# Fitting a minibinder to a DUF5615 protein

A surface that mixes aromatic and aliphatic side chains with charged ones poses a chemical problem: a binder must cover the greasy parts without stranding polar groups away from water. This site on a DUF5615 domain-containing protein from Candidatus Acetothermia bacterium presented such a mixture to a 65-residue helical minibinder.

Target sequence: MAPSFLADECVFQGTIDFLRNRGFEVTRAQDLSLRGAPDREVLLRAQKLNLVLLTNDLEFGDIRRYPPSRHKGISVLKLKDYSSMADVHIVLQDLPTKEEHIAGSLFIVDRRRWRKRLRP

Starting binder: QPAADLALIATTLRTLLAAMNGEADEGERSRRRRRRRKMPAPEALRIFVDFLRRLRERTGFSLDQ

Structure prediction before any mutation:
């Protein structure tokens, strides 16, 4: 079963469209009345709804701050511009075969590869 | 998976065309809100060409069919 995502406000619509076209469910934070909400509130809502938080905020990439016990999954996409977006989408195209590793885990995706952060 | 590659190409092209027309959102998070502006055509072309090269490199042995 493919993971379902909650995309924060900073995620490009092009990335949301890409993931939806690949068969992932993606809910936008702005569609849940979370426009302008603090990061903590968005993460808590993702946890409540059993959704993987999808974000381009590198602060969420710290496994010590965001161990798996504190969320239902975080995927940090290093999406600074349209060039990095396109490269990241190529990396993500290989990811659906590993979908069970996304939920409940901290994932970092950049223009070269995806990485699962492994720490208690 | 030629269908998946074609979908990715189409999505990427659509996104870049929207950016050239100033129609794409780059995100609405308040910390570093970007103003909407049109991407120059040479930049869009460079990004698309680089994307096609990288996509071919990851799937690049389809010629050996």
């Amino acid at each position: 079963m493919a993971p379902s995502f909650l995309a924060d406000e900073c995620v490009f619509q092009g990335t949301i469209d890409f993931l939806r076209n690949r068969g992932f469910e993606v809910t936008r934070a702005q569609d849940l009345s979370l426009r302008g909400a603090p990061d903590r509130e968005v993460l808590l809502r993702a946890q409540k709804l059993n959704l993987v938080l999808l974000t381009n905020d590198l602060e969420f990439g710290d496994i010590r701050r965001y161990p798996p016990s504190r969320h239902k999954g975080i995927s940090v996409l290093k999406l600074k511009d349209y060039s990095s977006m396109a490269d990241v989408h190529i990396v993500l195209q290989d990811l659906p075969t590993k979908e069970e590793h996304i939920a409940g885990s901290l994932f970092i995706v950049d223009r070269r590869r995806w990485r699962k952060r492994l720490r208690p | 998976q030629p269908a998946a590659d074609l979908a990715l190409i189409a999505t990427t092209l659509r996104t870049l065309l929207a950016a050239m027309n100033g129609e794409a959102d780059e995100g609405e998070r308040s910390r570093r809100r970007r103003r909407r502006r049109k991407m120059p055509a040479p930049e869009a072309l460079r990004i698309f060409v680089d994307f096609l090269r990288r996509l071919r490199e990851r799937t690049g042995f389809s010629l050996d069919q």

All structures and binding outcomes here were computed by a model that evaluates predicted interfaces, and none was measured. Each variant was compared with its parent, the best design up to that point. Residues belong to the binder unless marked as the target's.

## Asp5 to Asn, Ala24 to Ser

The predicted outcome of these changes was a wash. In helix 1, Asp5 had hydrogen-bonded to target Gln93, which Asn only grazed. Loop residue 24 lost its faint touch on target Tyr82, while Asp25 gained a backbone hydrogen bond to target Gln13. The parent was retained.

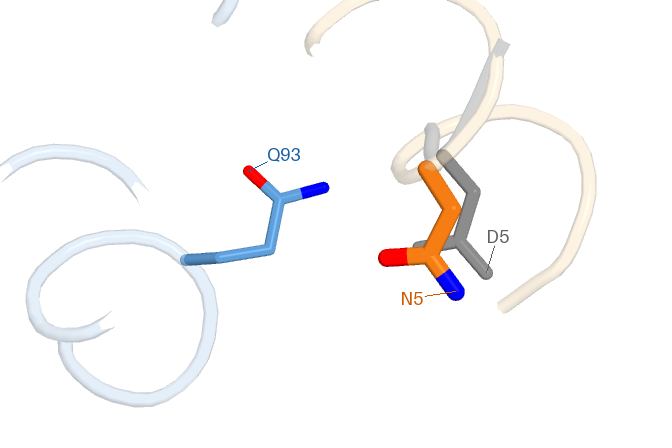
Asp5 to Asn beside target Gln93, with the old side chain gray, the new one orange and target residues blue. Here and below, any dashes link polar atoms that lie close in one sampled model; the text follows the consensus of the predictions, so the two can differ.

## Leu8 to Thr, Met39 to Tyr

Predicted binding was weaker than the parent's, and the pair was dropped. Leu8, in helix 1, had nestled against target Phe18, His89, Ile90 and Gln93, and loop residue Met39 against target Tyr82. The variant could not be placed reliably. Shorter, polar Thr may have underfilled its site, though Tyr39 could also be responsible.

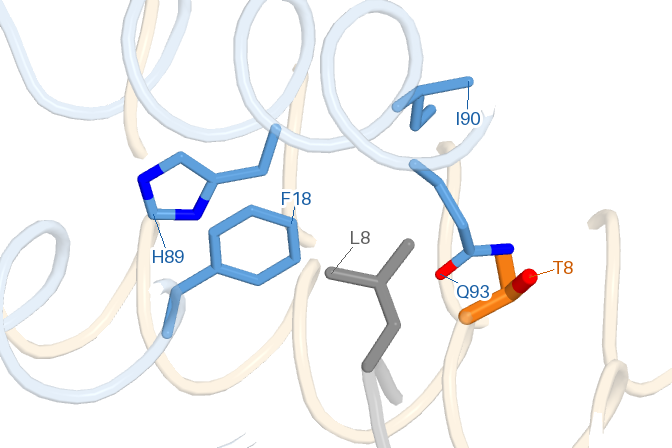
Leu8 to Thr, overlaid on the parent's pose, with target Phe18, His89, Ile90 and Gln93.

## Ala19 to Tyr, Arg58 to Lys

This binder underperformed the parent in the model and was set aside. Ala19, in helix 1, had rested on target Tyr82. Arg58, in helix 3, had lain against target Ile90 and paired with target Asp94. With the new arrangement uncertain, crowding by Tyr and the shorter reach of Lys were both possible causes.

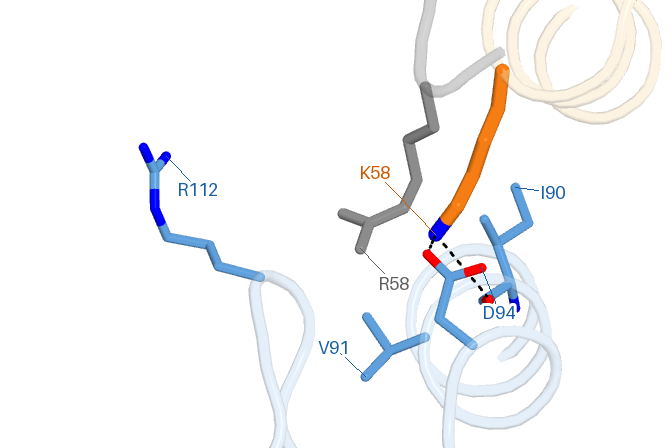
Arg58 to Lys with target Ile90, Val91, Asp94 and Arg112.

## Leu8 to Gln, Arg29 to Asn

These changes gave a likely poorer binder by prediction and were not kept. No dependable pose emerged. Arg29, in helix 2, had only brushed target Glu9 and Cys10. Both polar replacements for Leu8 had now accompanied losses, suggesting a need for hydrocarbon there, although neither was tested alone.

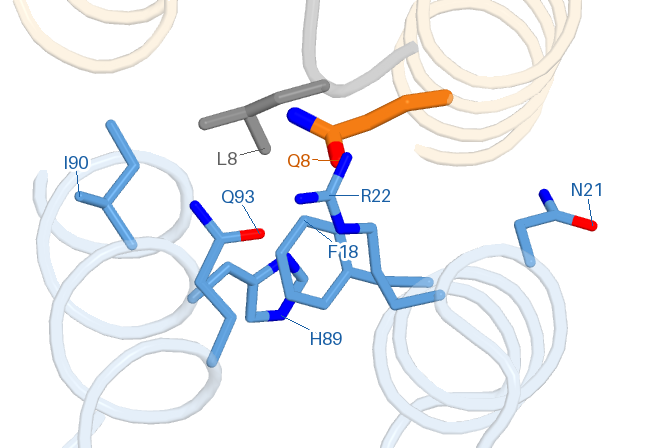
Leu8 to Gln with target Phe18, Asn21, Arg22, His89, Ile90 and Gln93.

## Asp5 to Asn

Modelled binding was essentially unchanged, so the parent stayed. The hydrogen bond to target Gln93 again faded to a light touch, and Arg31 lost its salt bridge to target Asp39. Apparently neither interaction mattered much.

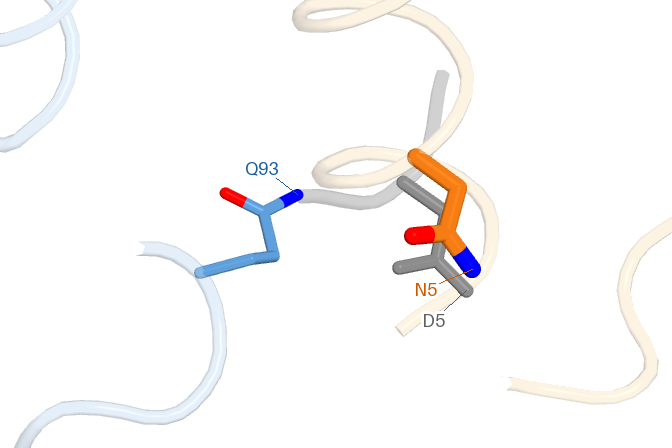
Asp5 to Asn next to target Gln93.

## Ala24 to Ile, Ile47 to Leu

The computed outcome was a loss, and both changes were discarded. Ile47, in helix 3, had contacted target Tyr82 and Ser83, while Ala24 had skimmed the same tyrosine. Added bulk at 24 or altered branching at 47 might have spoiled the fit, but the predicted structure was too uncertain to tell.

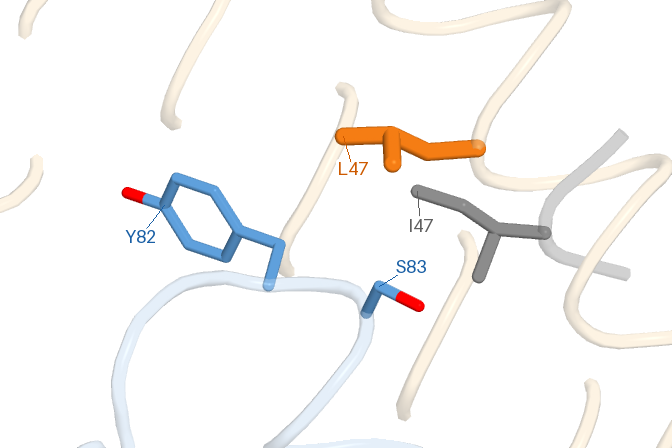
Ile47 to Leu with target Tyr82 and Ser83.

## Glu28 to Phe, Ser30 to Lys

With these helix 2 changes, predicted binding was stronger, and the variant became the parent. Glu28 had scarcely reached target Cys10 and Arg35, whereas Phe settled against target Phe12, Asp81 and Tyr82. Lys30 met target Cys10, where Ser had made no lasting contact.

The binder shifted, giving Glu26 a salt bridge to target Arg28 and breaking the one between Arg31 and target Asp39. Burying a ring among aromatic neighbours plausibly helped, but the two changes shared the credit.

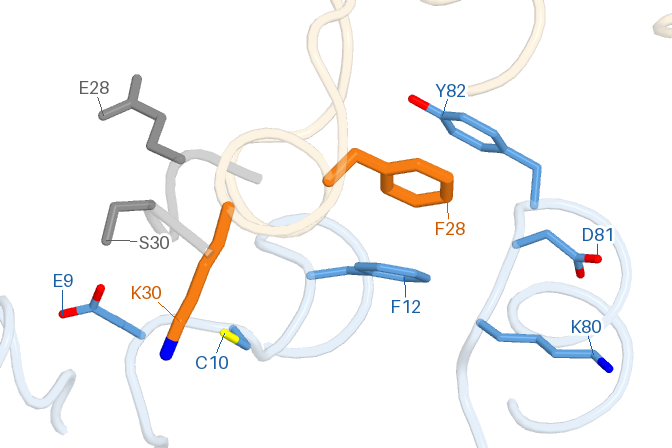
Glu28 to Phe and Ser30 to Lys, with the old binder overlaid on the new pose, near target Glu9, Cys10, Phe12, Lys80, Asp81 and Tyr82.

## Arg31 to Met, Arg35 to Pro

This binder outperformed the parent in the model and replaced it. Arg31, in helix 2, had by now no stable partner, while Met lay against target Phe12 and Lys80. A flexible nonpolar chain probably suited that ring and the lysine's hydrocarbon stem. Loop position 35 stayed out of contact, though Pro may have helped by stiffening the chain.

The gain came despite Leu16 leaving target Tyr82, and Lys30 leaving target Cys10 and approaching the like-charged target Arg35.

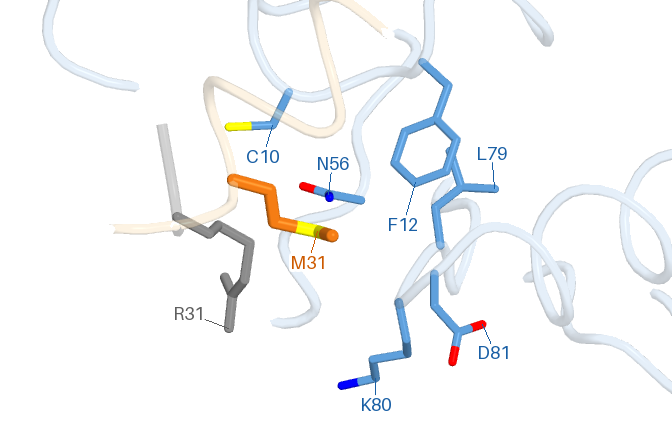
Arg31 to Met with target Cys10, Phe12, Asn56, Leu79, Lys80 and Asp81.

## Asp5 to Asn, Glu26 to Tyr

The prediction was for a far poorer binder, which was not kept. No trustworthy pose was found. Neutral Tyr could not reproduce the salt bridge from Glu26, in helix 2, to target Arg28. Since Asn5 had been harmless in the earlier parent, suspicion fell on position 26.

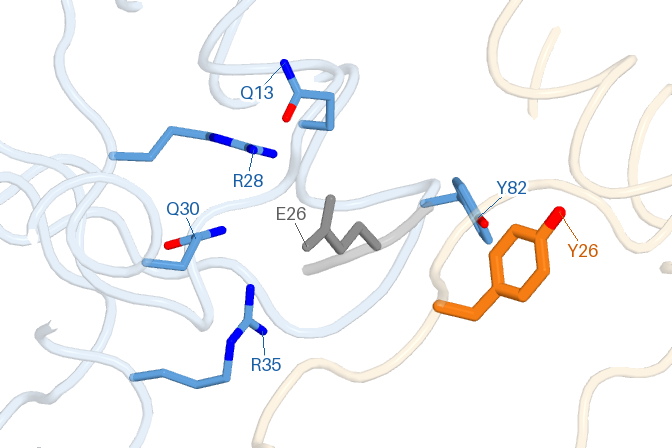
Glu26 to Tyr, overlaid on the parent's pose, with target Gln13, Arg28, Gln30, Arg35 and Tyr82.

## Gln1 to Asn, Glu26 to Tyr

Modelled binding was severely impaired, and the parent stood. The variant's placement was again unresolved. Terminal Gln1 had only grazed target Gln93, so removing the acid at 26 seemed the likelier cause.

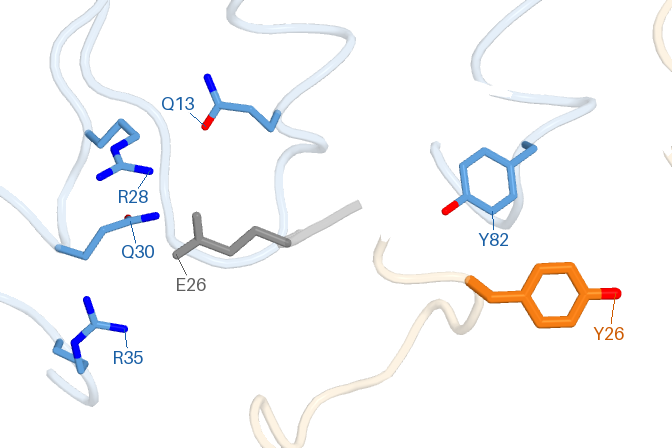
Glu26 to Tyr on the parent's pose, beside target Gln13, Arg28, Gln30, Arg35 and Tyr82.

## Asn21 to Arg, Glu26 to Tyr

The computed outcome was a large loss, and the pair was dropped. Asn21, in helix 1, had no regular target contact to lose. The model gave no firm pose, but the shared Tyr26 was again implicated.

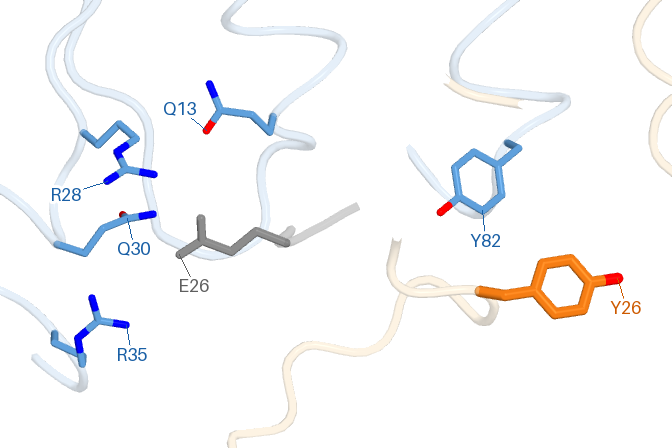
Glu26 to Tyr, superimposed on the parent's pose, among target Gln13, Arg28, Gln30, Arg35 and Tyr82.

## Glu26 to Tyr, Arg33 to Gly

Predicted binding was much weaker, so the parent remained. Loop position 33 had no steady contact in either form. The binder shifted, with Tyr26 lying on target Tyr82 instead of pairing with target Arg28.

Thr11, Thr15 and Leu16 gained packing on target Phe18, Phe12 and Tyr82, respectively. However, Asp25 lost its contacts with target Phe12 and Gln13, including a hydrogen bond to the latter's backbone. The new packing apparently could not repay those losses.

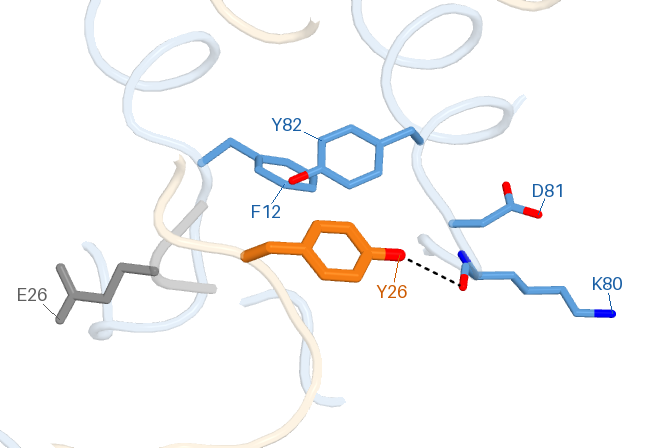
Glu26 to Tyr, with the old binder overlaid on the new pose, near target Phe12, Lys80, Asp81 and Tyr82.

## Thr11 to Ile, Glu26 to Tyr

This binder fell far below the parent in the model and was discarded. Thr11, in helix 1, had no stable contact in the parent, and an uncertain pose left the role of Ile unclear. Tyr26 had now accompanied large losses with five different partners, strongly implicating it.

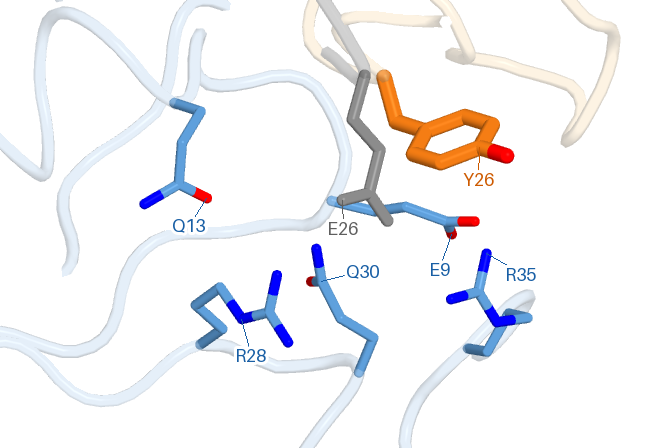
Glu26 to Tyr with target Glu9, Gln13, Arg28, Gln30 and Arg35.

## Asp5 to Asn, Arg36 to Pro

The prediction was for a likely better binder, which became the parent. This time Asn5 preserved the hydrogen bond to target Gln93, and Leu8 regained contact with that residue. Loop position 36 had no steady contact before or after. The earlier neutrality of Asn5 hinted that Pro helped, perhaps by restricting the loop, but Pro was never tested alone.

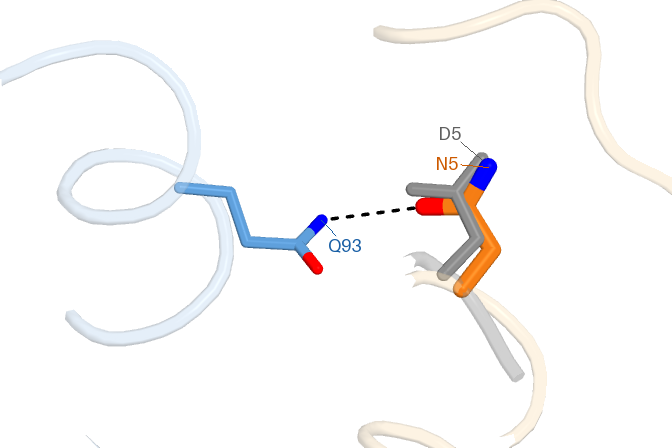
Asp5 to Asn alongside target Gln93.

## Thr11 to Ile

Modelled binding was improved, and the change was carried forward. Where Thr had lacked a steady partner, Ile fitted against target Gly14, Asp17 and Phe18. Ile keeps the branching of Thr but replaces its hydroxyl with an ethyl group, which probably covered this surface better.

Arg14 also gained a salt bridge to target Asp17, Glu26 a hydrogen bond to target Gln30, and Lys30 renewed contact with target Cys10. Any benefit of Ile11 had evidently been masked when paired with Tyr26.

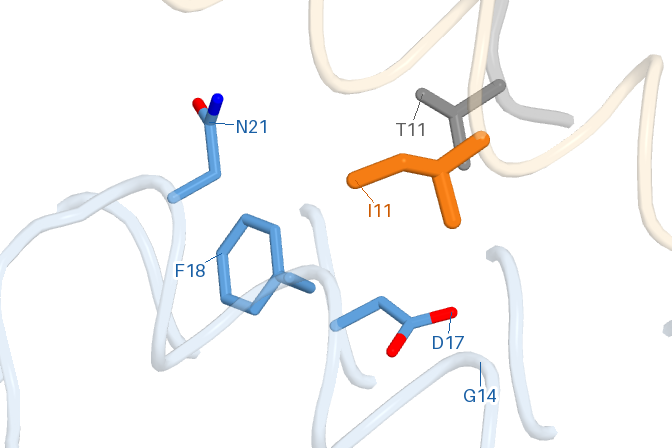
Thr11 to Ile with target Gly14, Asp17, Phe18 and Asn21.

## Gly27 to Ala

The computed outcome was a large loss, and Gly was retained. In helix 2, it had lightly touched the target from Glu9 through Gln13, while Ala held no steady contact. Leu8, Leu16 and Asp25 lost packing on target Gln93, Tyr82 and Gln13, respectively. The added methyl may have prevented a close approach or disfavored a backbone shape that Gly allows.

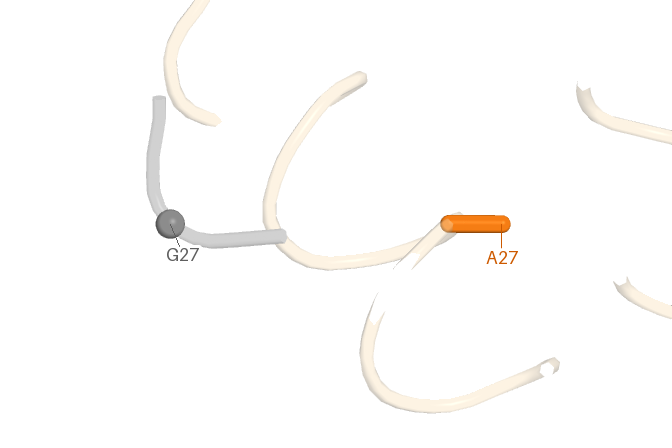
Gly27 to Ala, with the old binder overlaid on the new pose and no target residue near enough to draw.

## Asn5 to Gln, Arg54 to Met

Predicted binding was weaker, and neither change was kept. Gln5 maintained the hydrogen bond to target Gln93. In helix 3, Arg54 had formed a salt bridge with target Asp87, despite sitting near target Arg111. Met instead lay against target Asp87 and Ile90, and Phe28 gained contact with target Asp81. Losing the charge pair plausibly outweighed this packing, though Gln5 may have contributed.

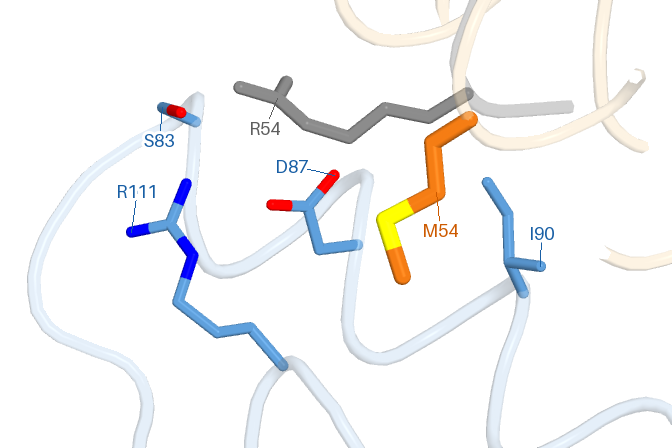
Arg54 to Met with target Ser83, Asp87, Ile90 and Arg111.

## The resulting design

The best design carried Asn5, Ile11, Phe28, Lys30, Met31, Pro35 and Pro36. It was predicted to bind far better than the starting binder, with a confidently modelled interface.

Final binder: QPAANLALIAITLRTLLAAMNGEADEGFRKMRRRPPRKMPAPEALRIFVDFLRRLRERTGFSLDQ

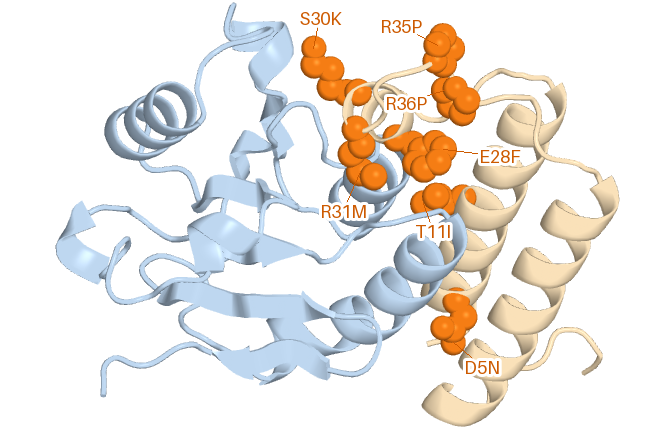
The final complex, with the target pale blue, the binder pale orange and side chains that differ from the start as orange spheres.

## What the target wants

The predictions favored nonpolar coverage of the target's aromatic and aliphatic patches. Leu8 and Ile11 covered target Phe18, while Phe28 and Met31 covered target Phe12. Thr15, Leu16, Ala19, Phe28, Met39 and Ile47 surrounded target Tyr82, and Phe51 and Leu55 lay on target Ile90, although several of these positions were never varied.

Around that packing, the favored design placed complementary charges: Glu26 at target Arg28, Arg54 at target Asp87, Arg14 at target Asp17 and Lys30 at target Glu9. Asp25 hydrogen-bonded to the target backbone at Gln13 and Gly14. Position 5 accepted Asp or Asn opposite target Gln93, and prolines at loop positions 35 and 36 accompanied predicted gains.

The predictions argued most clearly against Tyr in place of Glu26 and against even a methyl group at Gly27. More tentatively, they disfavored polar side chains at 8 and loss of the positive charge at 54.